# Mutating a minibinder against pyrophosphatase PpaX

The starting design is a helical minibinder of 93 residues, modelled against the bacterial pyrophosphatase PpaX. All structures and binding effects here are computed, not measured.

Target sequence: MGLPKLASGVALSTFLFDLDGTLIDSIELILRSYRHTMRTHRGLEPPDEVWMQGLGTPLWVQFRHWTEDPAEIDAMVATYRAYNLEHHDAMVRPYDGVVAAVRDLKRCNKTLGLVTSKVRSGALRGLQVAGLEDAFQVIVGSDEVTHPKPHPEPVLKALEQLGVPAPDAVFIGDSRHDIECGRAAGVKTAAALWGPFDRSHLADLEPDYWLERPEDIRSLTADS

Starting binder sequence: MTAEELLERIKKAIEKAFESDEMLEKALEEGYEILKELGLTDNPSYELIGFVIENFLEEHGIDVEELSYEEELIIYYGASLLKKAYEKKKEEQ

Computed backbone of the complex, before any changes:
Amino acid sequence: MGLPKLASGVALSTFLFDLDGTLIDSIELILRSYRHTMRTHRGLEPPDEVWMQGLGTPLWVQFRHWTEDPAEIDAMVATYRAYNLEHHDAMVRPYDGVVAAVRDLKRCNKTLGLVTSKVRSGALRGLQVAGLEDAFQVIVGSDEVTHPKPHPEPVLKALEQLGVPAPDAVFIGDSRHDIECGRAAGVKTAAALWGPFDRSHLADLEPDYWLERPEDIRSLTADS
Amino acid sequence: MTAEELLERIKKAIEKAFESDEMLEKALEEGYEILKELGLTDNPSYELIGFVIENFLEEHGIDVEELSYEEELIIYYGASLLKKAYEKKKEEQ
């Protein structure tokens, strides 16, 4: 027995979102945090392309190319995080059109959840900057799961807390980890192309929907 | 311990952690044993755990630049699980 294949226009009741790269644009903050870290620990400034190529991998994966010393990995991570935290509210912004798109979903009485690789407290802070702190019925941070994305646990936990079956939901994200997570959880998957990753980066994962702009989210609400 | 043995132990601990609350407890116990064998018992960060795992693999013959996507995920999930194992152990003390 297979899940029914959703055709265009099937009404989705539940919209799960990633945070960074989907709702909030944190790329400049990330790049500045790397630059600050490298100036502090190495006195040099690699081109931004170095960091963009590894975007979405853990910090140690990026920093190991610059040091073999475990103590220096910890120091670099601490420097990165201190800068990132200090400058977060000044530099993080919602993507153009995202706030309006989320508000439209609320107006249509859709159920909203957040599923993020950030810890819950950082996720709440990002939502506050975007003026979306009251938009989501459920927030699943990385500190609330044993297995992070791309494992399905974060999305499954959100569905459980909402009491919603997977076929009624879509997970909207910008990264490979988001698409893999949503697919493994059995929800529809939507690629947010306004984030840092383009179509060619995600195409082999075959997301169910491609969203060029936040306004395109409305197309997934067949009853609106 | 070989590089292959470390990866297999981490993979098995991850699988146990998903099975049940009882198996999660056993996975965390194994995770803490792995931390001890890697010398990571002084409040290691998630990033330090991941870095040390990868260094161990390279020192024992696995080129981390050639890991499969699945093997990379074992390391990422493993570092997260081992961090939780440390935290659980310290809560019990």

The binder rests on two patches. Its helix 3 lies against the target's helical surface from W60 to R81, with binder Y46, E47, F51 and E54 gathered around W60. Its helix 4 also touches that tryptophan and extends to the second patch, the target loop from V145 to H151, where F18 of binder helix 1 joins it. Each mutant is made from the best design so far, called the template, and compared with it.

Mutant 1 is E47P+L48V+F51M, all in helix 3. Binder E47 touches target W60 and V77 and forms a salt bridge with R81. Binder L48 rests on target P70 and D74, and binder F51 nestles among target W60, R64, E68, D69, P70 and I73. This variant is predicted to be a far weaker binder than the template. No reliable bound structure emerges. Proline can disturb a helix, but its effect cannot be separated from the others.

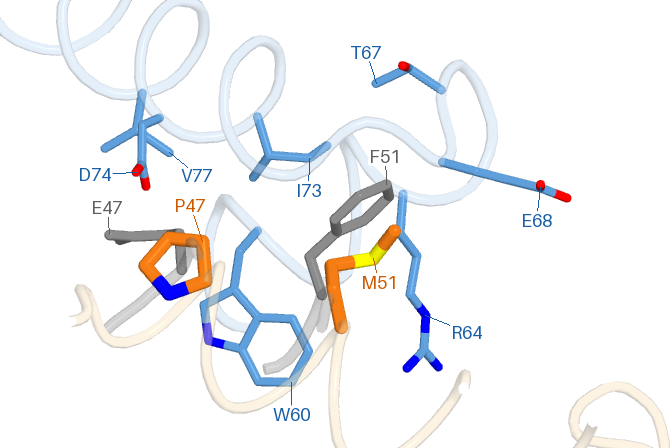
F51M and E47P, with old side chains in gray, new ones in orange, and target residues including W60, R64 and V77 in blue. Throughout, dashed lines are the polar contacts of just the one model drawn; a bond that most other predictions lack is treated as absent in the text.

Mutant 2 is E47F+Y69F+Y77R. Besides the acid paired with target R81, it changes two helix 4 tyrosines: Y69 hydrogen-bonds to target E180, and Y77 lies against target P148, P150 and H151. Should the binder carry these mutations, its predicted affinity falls sharply. Its placement becomes uncertain, perhaps because both patches lose a partner at once.

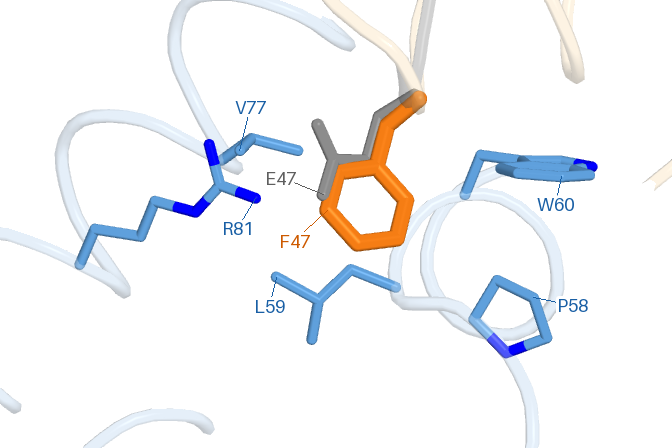
E47F, overlaid on the template's pose, near target W60, V77 and R81.

Mutant 3 is S45R+G50M+Y69H. Binder S45, in a loop, hydrogen-bonds to target D74, while G50 grazes target W60 and Y69 meets target E180. In modelled binding, the combination is far inferior to the template. No dependable contacts can be read, though methionine in place of glycine could crowd the tryptophan.

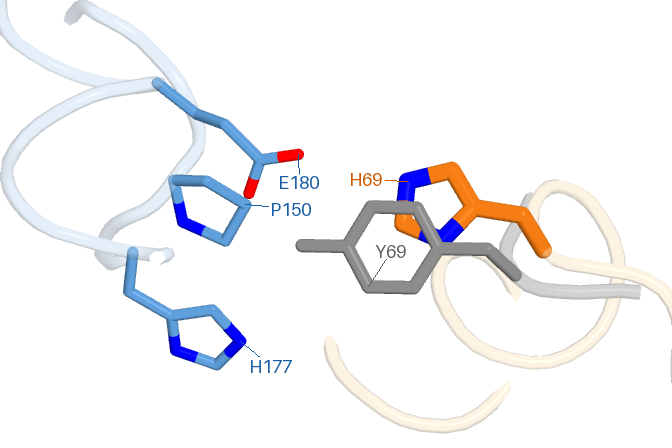
Y69H, superimposed on the template's pose, with target P150, H177 and E180.

Mutant 4 is I14V+E47D+Y69M. Binder I14, in helix 1, just brushes target H147, while E47 and Y69 pair with target R81 and E180. The variant is predicted to bind about as well as the template, which stays. Binder D47 keeps the salt bridge and packing and adds hydrogen bonds to the target backbone at L59 and W60, whereas M69 finds no lasting partner. Elsewhere, binder Y46 reaches target P58, and binder E65 engages target R64 as binder N55 lets go. Gains and losses may cancel.

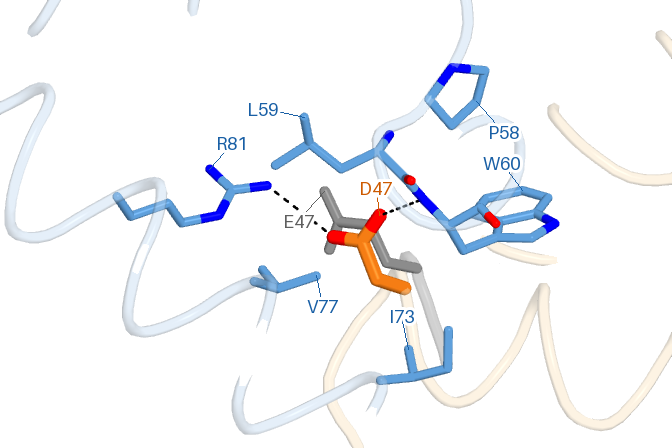
E47D beside target L59, W60, V77 and R81.

Mutant 5 is F18L+E54Q. Binder F18 leans on target H147 and H151, and E54 hydrogen-bonds to target W60 and forms a salt bridge with R64. With this pair, affinity is expected to drop steeply. The model cannot place the binder securely. An amide cannot make the salt bridge, which may matter, as may the lost aromatic ring.

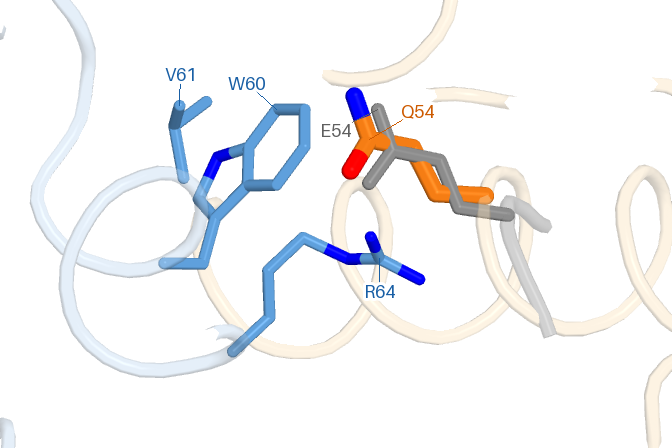
E54Q with target W60, V61 and R64.

Mutant 6 is F51G+S80G. Binder F51 covers the surface between target W60 and P70, and S80, in helix 4, skims target T146 and P148. These mutations make the binder far inferior in predicted binding, with no trustworthy pose. Glycine offers no side chain for packing and tends to loosen helices, and either effect could contribute.

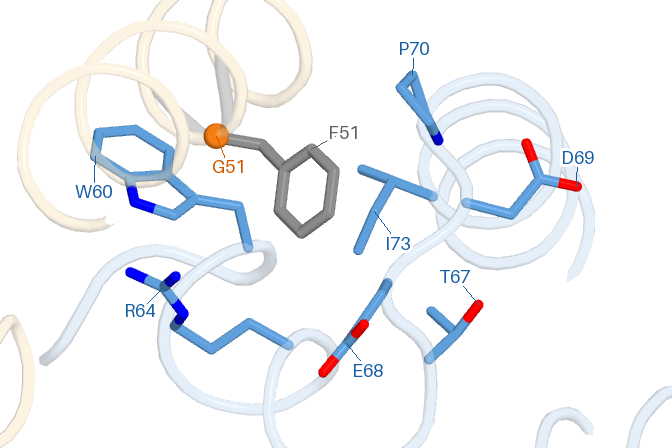
F51G, laid over the template's pose, amid target W60, R64, P70 and I73.

Mutant 7 is Y46L+Y69W. Binder Y46 sits against target W60, and Y69 both touches and hydrogen-bonds to target E180. The variant is computed to be a much weaker binder than the template. With no settled complex, the contacts cannot say which tyrosine is missed more.

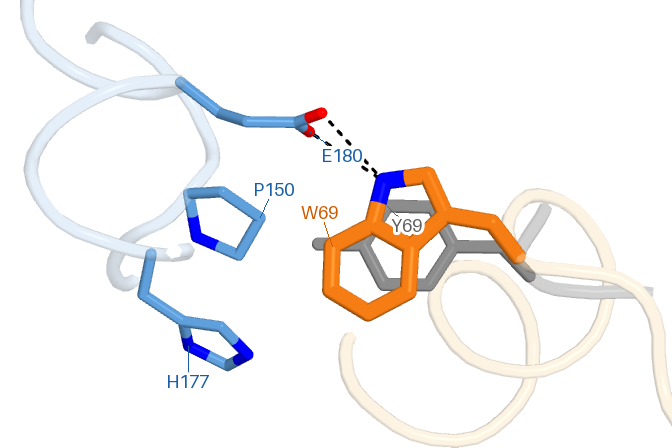
Y69W near target P150, H177 and E180.

Mutant 8 is E47T alone, replacing the glutamate that lies across target W60 and V77 and pairs with R81. Should the binder carry it, predicted affinity falls a long way, and no convincing pose remains. Threonine is uncharged and branches close to the backbone. Since only the aspartate substitution has preserved the pose, position 47 probably needs a negative charge facing target R81.

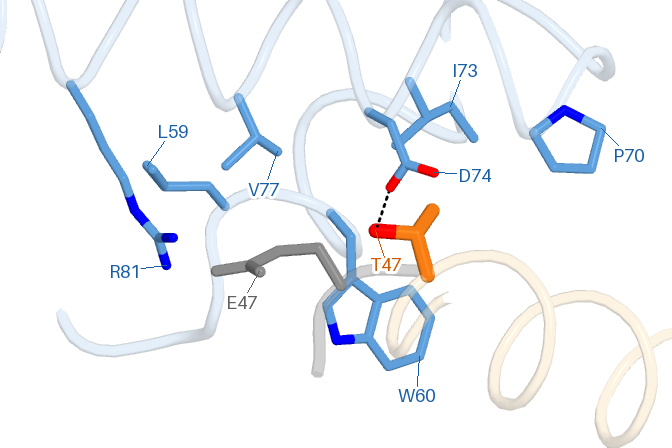
E47T among target W60, D74, V77 and R81.

Mutant 9 is G50N+E54D. Binder G50 lies at the edge of target W60, and E54 links that ring to target R64. In computed binding, the pair is far inferior to the template, and the interface is unresolved. Aspartate keeps the charge but may be too short to reach both partners, or asparagine may intrude where glycine leaves room.

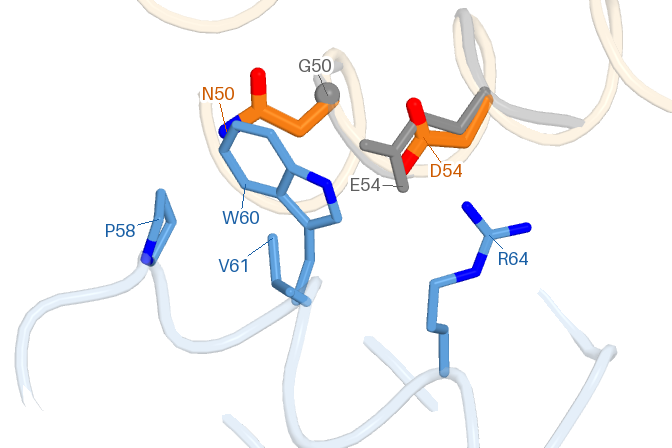
E54D and G50N, overlaid on the template's pose, with target P58, W60, V61 and R64.

Mutant 10 is E47N+L48F+A79T. Binder E47 pairs with target R81, L48 meets target P70 and D74, and A79, in helix 4, touches target W60. This variant is predicted to bind far more weakly than the template and has no reliable placement. Neutral asparagine fits the suspected need for an acid at 47, although the two enlarged side chains could also interfere.

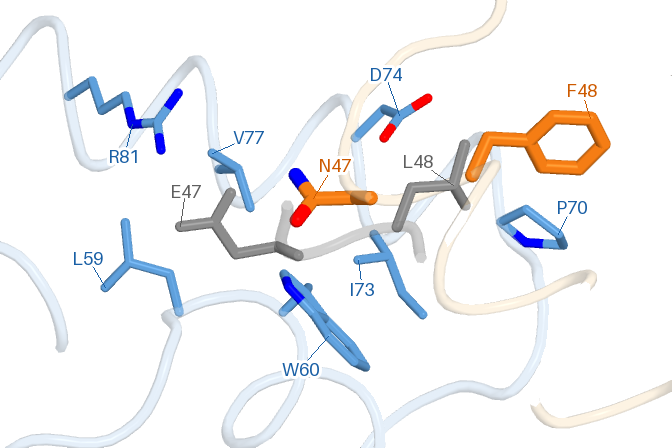
E47N and L48F beside target W60, P70, D74 and R81.

Mutant 11 is F18S+F51L+Y69I. Binder F18 contacts target H147 and H151, F51 the target surface around W60 and I73, and Y69 target E180. With these mutations, expected affinity falls greatly. No clear bound arrangement appears, plausibly because aromatic packing is removed right across the interface.

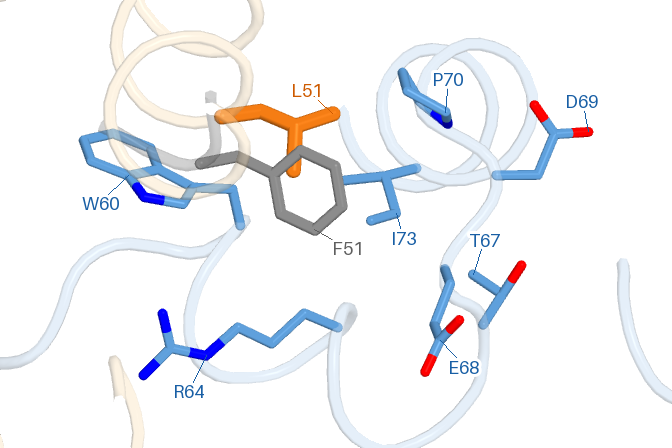
F51L amid target W60, R64, P70 and I73.

Mutant 12 is L48K+F51W. The original side chains sit a helical turn apart and share target P70. The pair leaves the binder far inferior in predicted binding, and its position is uncertain. Lysine could in principle pair with target D74, but it may pack poorly here, or tryptophan may be too bulky.

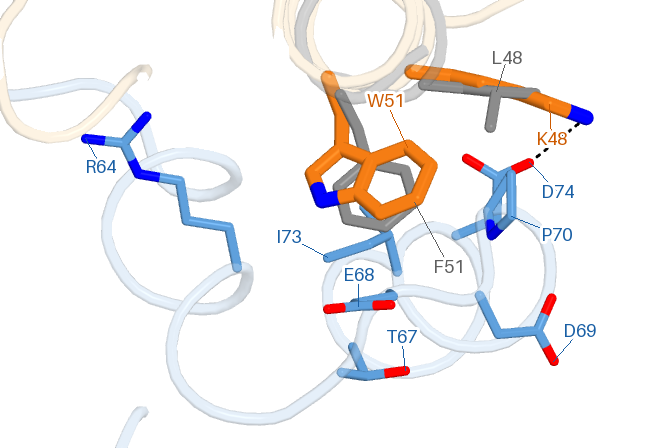
F51W and L48K with target R64, P70, I73 and D74.

Mutant 13 is E47D+L48V. Binder E47 meets target W60, V77 and R81, and L48 meets target P70 and D74. The variant is predicted to be a stronger binder and becomes the template. Both new residues keep those partners, and D47 adds a hydrogen bond to the backbone of target W60. Binder E65 trades target H65 for a salt bridge with R64, which loses its hydrogen bond to binder N55. The shorter side chains may seat helix 3 better, but neither mutation is tested alone.

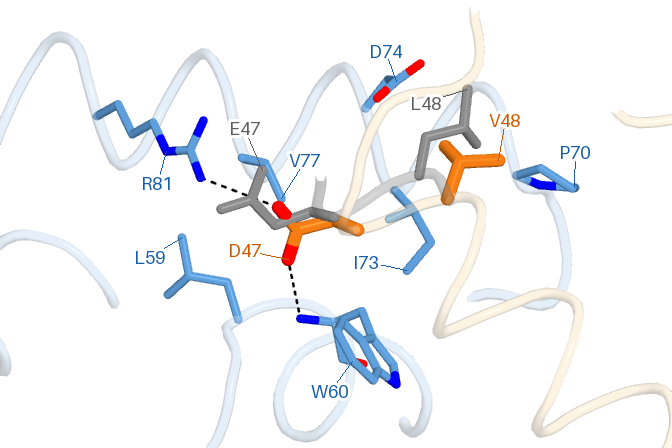
E47D and L48V near target W60, P70, D74 and R81.

Mutant 14 is E54L. The glutamate lies against target W60 and R64, hydrogen-bonding to the first and pairing with the charge of the second. Should the binder carry leucine here, its predicted affinity falls. L54 keeps the packing but neither polar bond. Binder D47 loses its backbone hydrogen bond and approaches the like-charged target D74, while binder V48 and F51 slip off target D74 and W60, respectively. The glutamate probably helps position the whole helix.

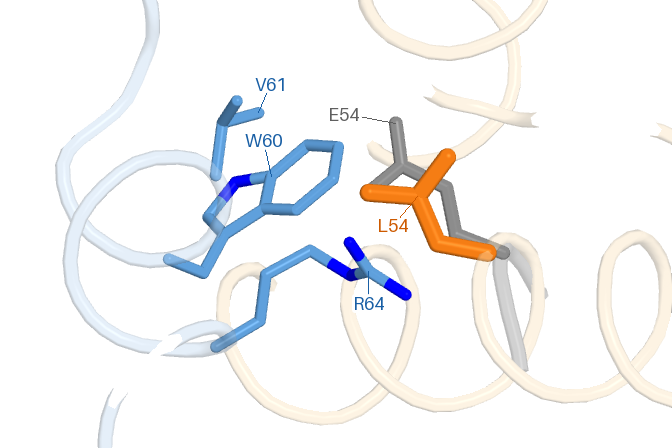
E54L beside target W60, V61 and R64.

Mutant 15 is I14Q+N55G+S80N. In this template, I14 and S80 have no persistent target contact, and N55, in helix 3, only brushes target R64 and E68. In modelled binding the mutant is superior, and all three mutations carry forward. Q14 forms a backbone hydrogen bond with target H147, N80 hydrogen-bonds to the backbone of target T146 and touches P148, and G55 has no steady partner. Binder K84 recovers its starting contacts with target V145 and T146, though binder F18 leaves target H147. The amides may secure the loop, whose backbone offers polar partners, but individual credit is unknown.

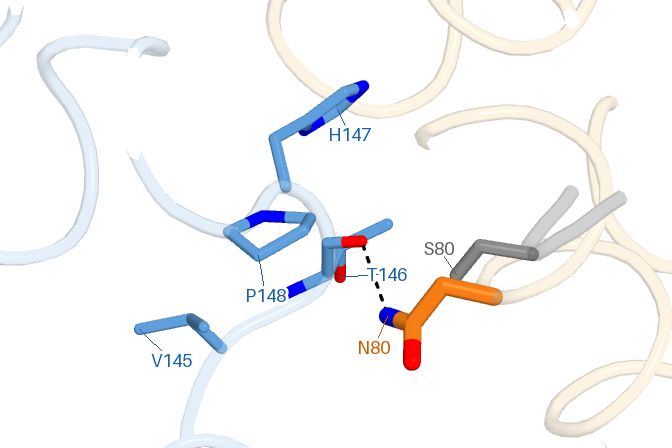
S80N with target V145, T146, H147 and P148.

Mutant 16 is Y76M, in helix 4, where the tyrosine rests on target P58, W60 and V61. This variant is computed to bind more strongly and becomes the template. M76 keeps target P58, gives up W60 and V61, and reaches H177, while binder F18 returns to target H147. A flexible, nonpolar chain may fit this space better than a rigid ring.

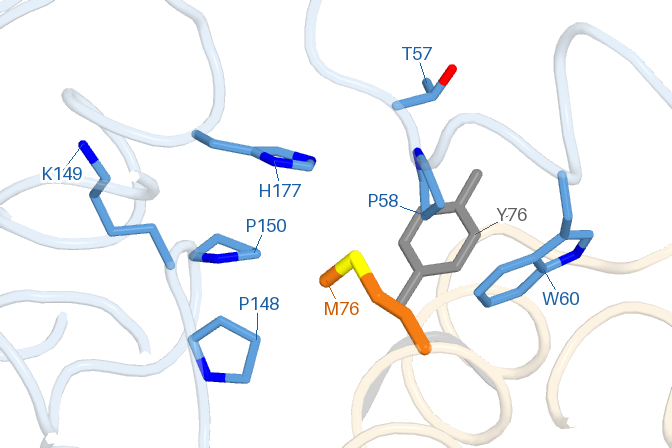
Y76M among target P58, W60, P150 and H177.

Mutant 17 is L28F, in helix 2, where leucine makes no sustained contact with the target. With phenylalanine there, affinity is expected to fall. F28 also stays clear of the target, and the only new interaction is a hydrogen bond from binder K84 to the backbone of target D143. The contacts do not explain the decline.

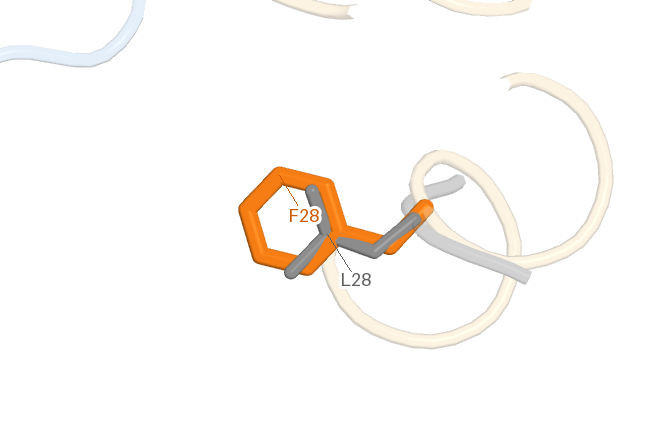
L28F, with no target residue near enough to draw.

Mutant 18 is V48L+I75V+M76E. Binder V48 touches target P70 and D74, I75 in helix 4 grazes target W60, and M76 meets target P58 and H177. In predicted binding, the combination is far inferior to the template. L48 and V75 keep the same partners, while E76 retains target P58 and swaps H177 for W60. Binder V52 loses target P70, and binder E65 regains target H65. Placing a charge against nonpolar rings may be costly, although the other mutations could share the blame.

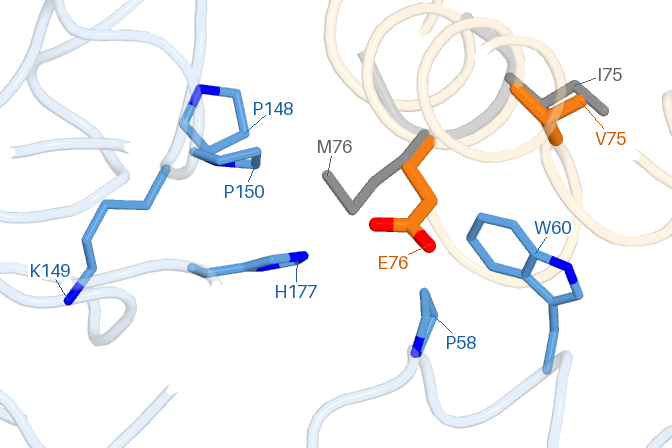
M76E and I75V near target P58, W60 and H177.

The best design overall is mutant 16, which carries I14Q+E47D+L48V+N55G+Y76M+S80N. It is predicted to bind far better than the starting design, and its interface is modelled with confidence.

Final binder sequence: MTAEELLERIKKAQEKAFESDEMLEKALEEGYEILKELGLTDNPSYDVIGFVIEGFLEEHGIDVEELSYEEELIIMYGANLLKKAYEKKKEEQ

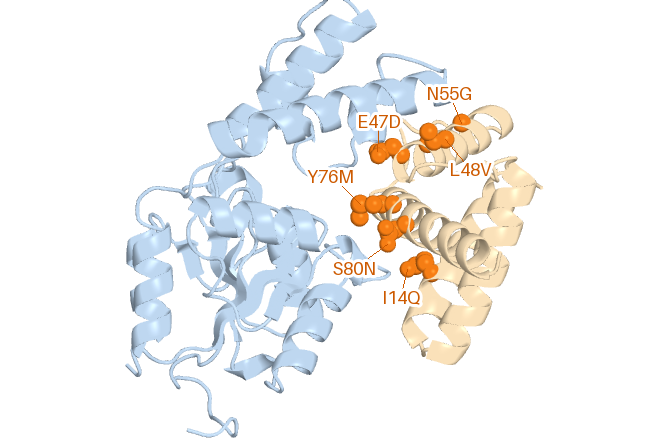
The whole final complex, with the target in pale blue, the binder in pale orange, and side chains that differ from the start as orange spheres.

The predictions favor a binder that surrounds target W60 and offers an acid to each nearby arginine: aspartate at binder position 47 for target R81, and glutamate at 54 for target R64. They also favor methionine over tyrosine at 76, against target P58 and H177. Single mutations support the importance of these three positions. Phenylalanine at 51 and valine at 48 supply nonpolar packing around target P70, though their evidence comes only from combinations.

At the target loop, the favored design has aromatic residues at binder positions 18 and 77 and hydrogen-bonding side chains at 14, 80 and 84, none tested alone. The predictions argue against removing either acid or placing phenylalanine at 28. More tentatively, they discourage replacing binder F51, enlarging G50, putting a negative charge at 76, or removing several interface rings at once.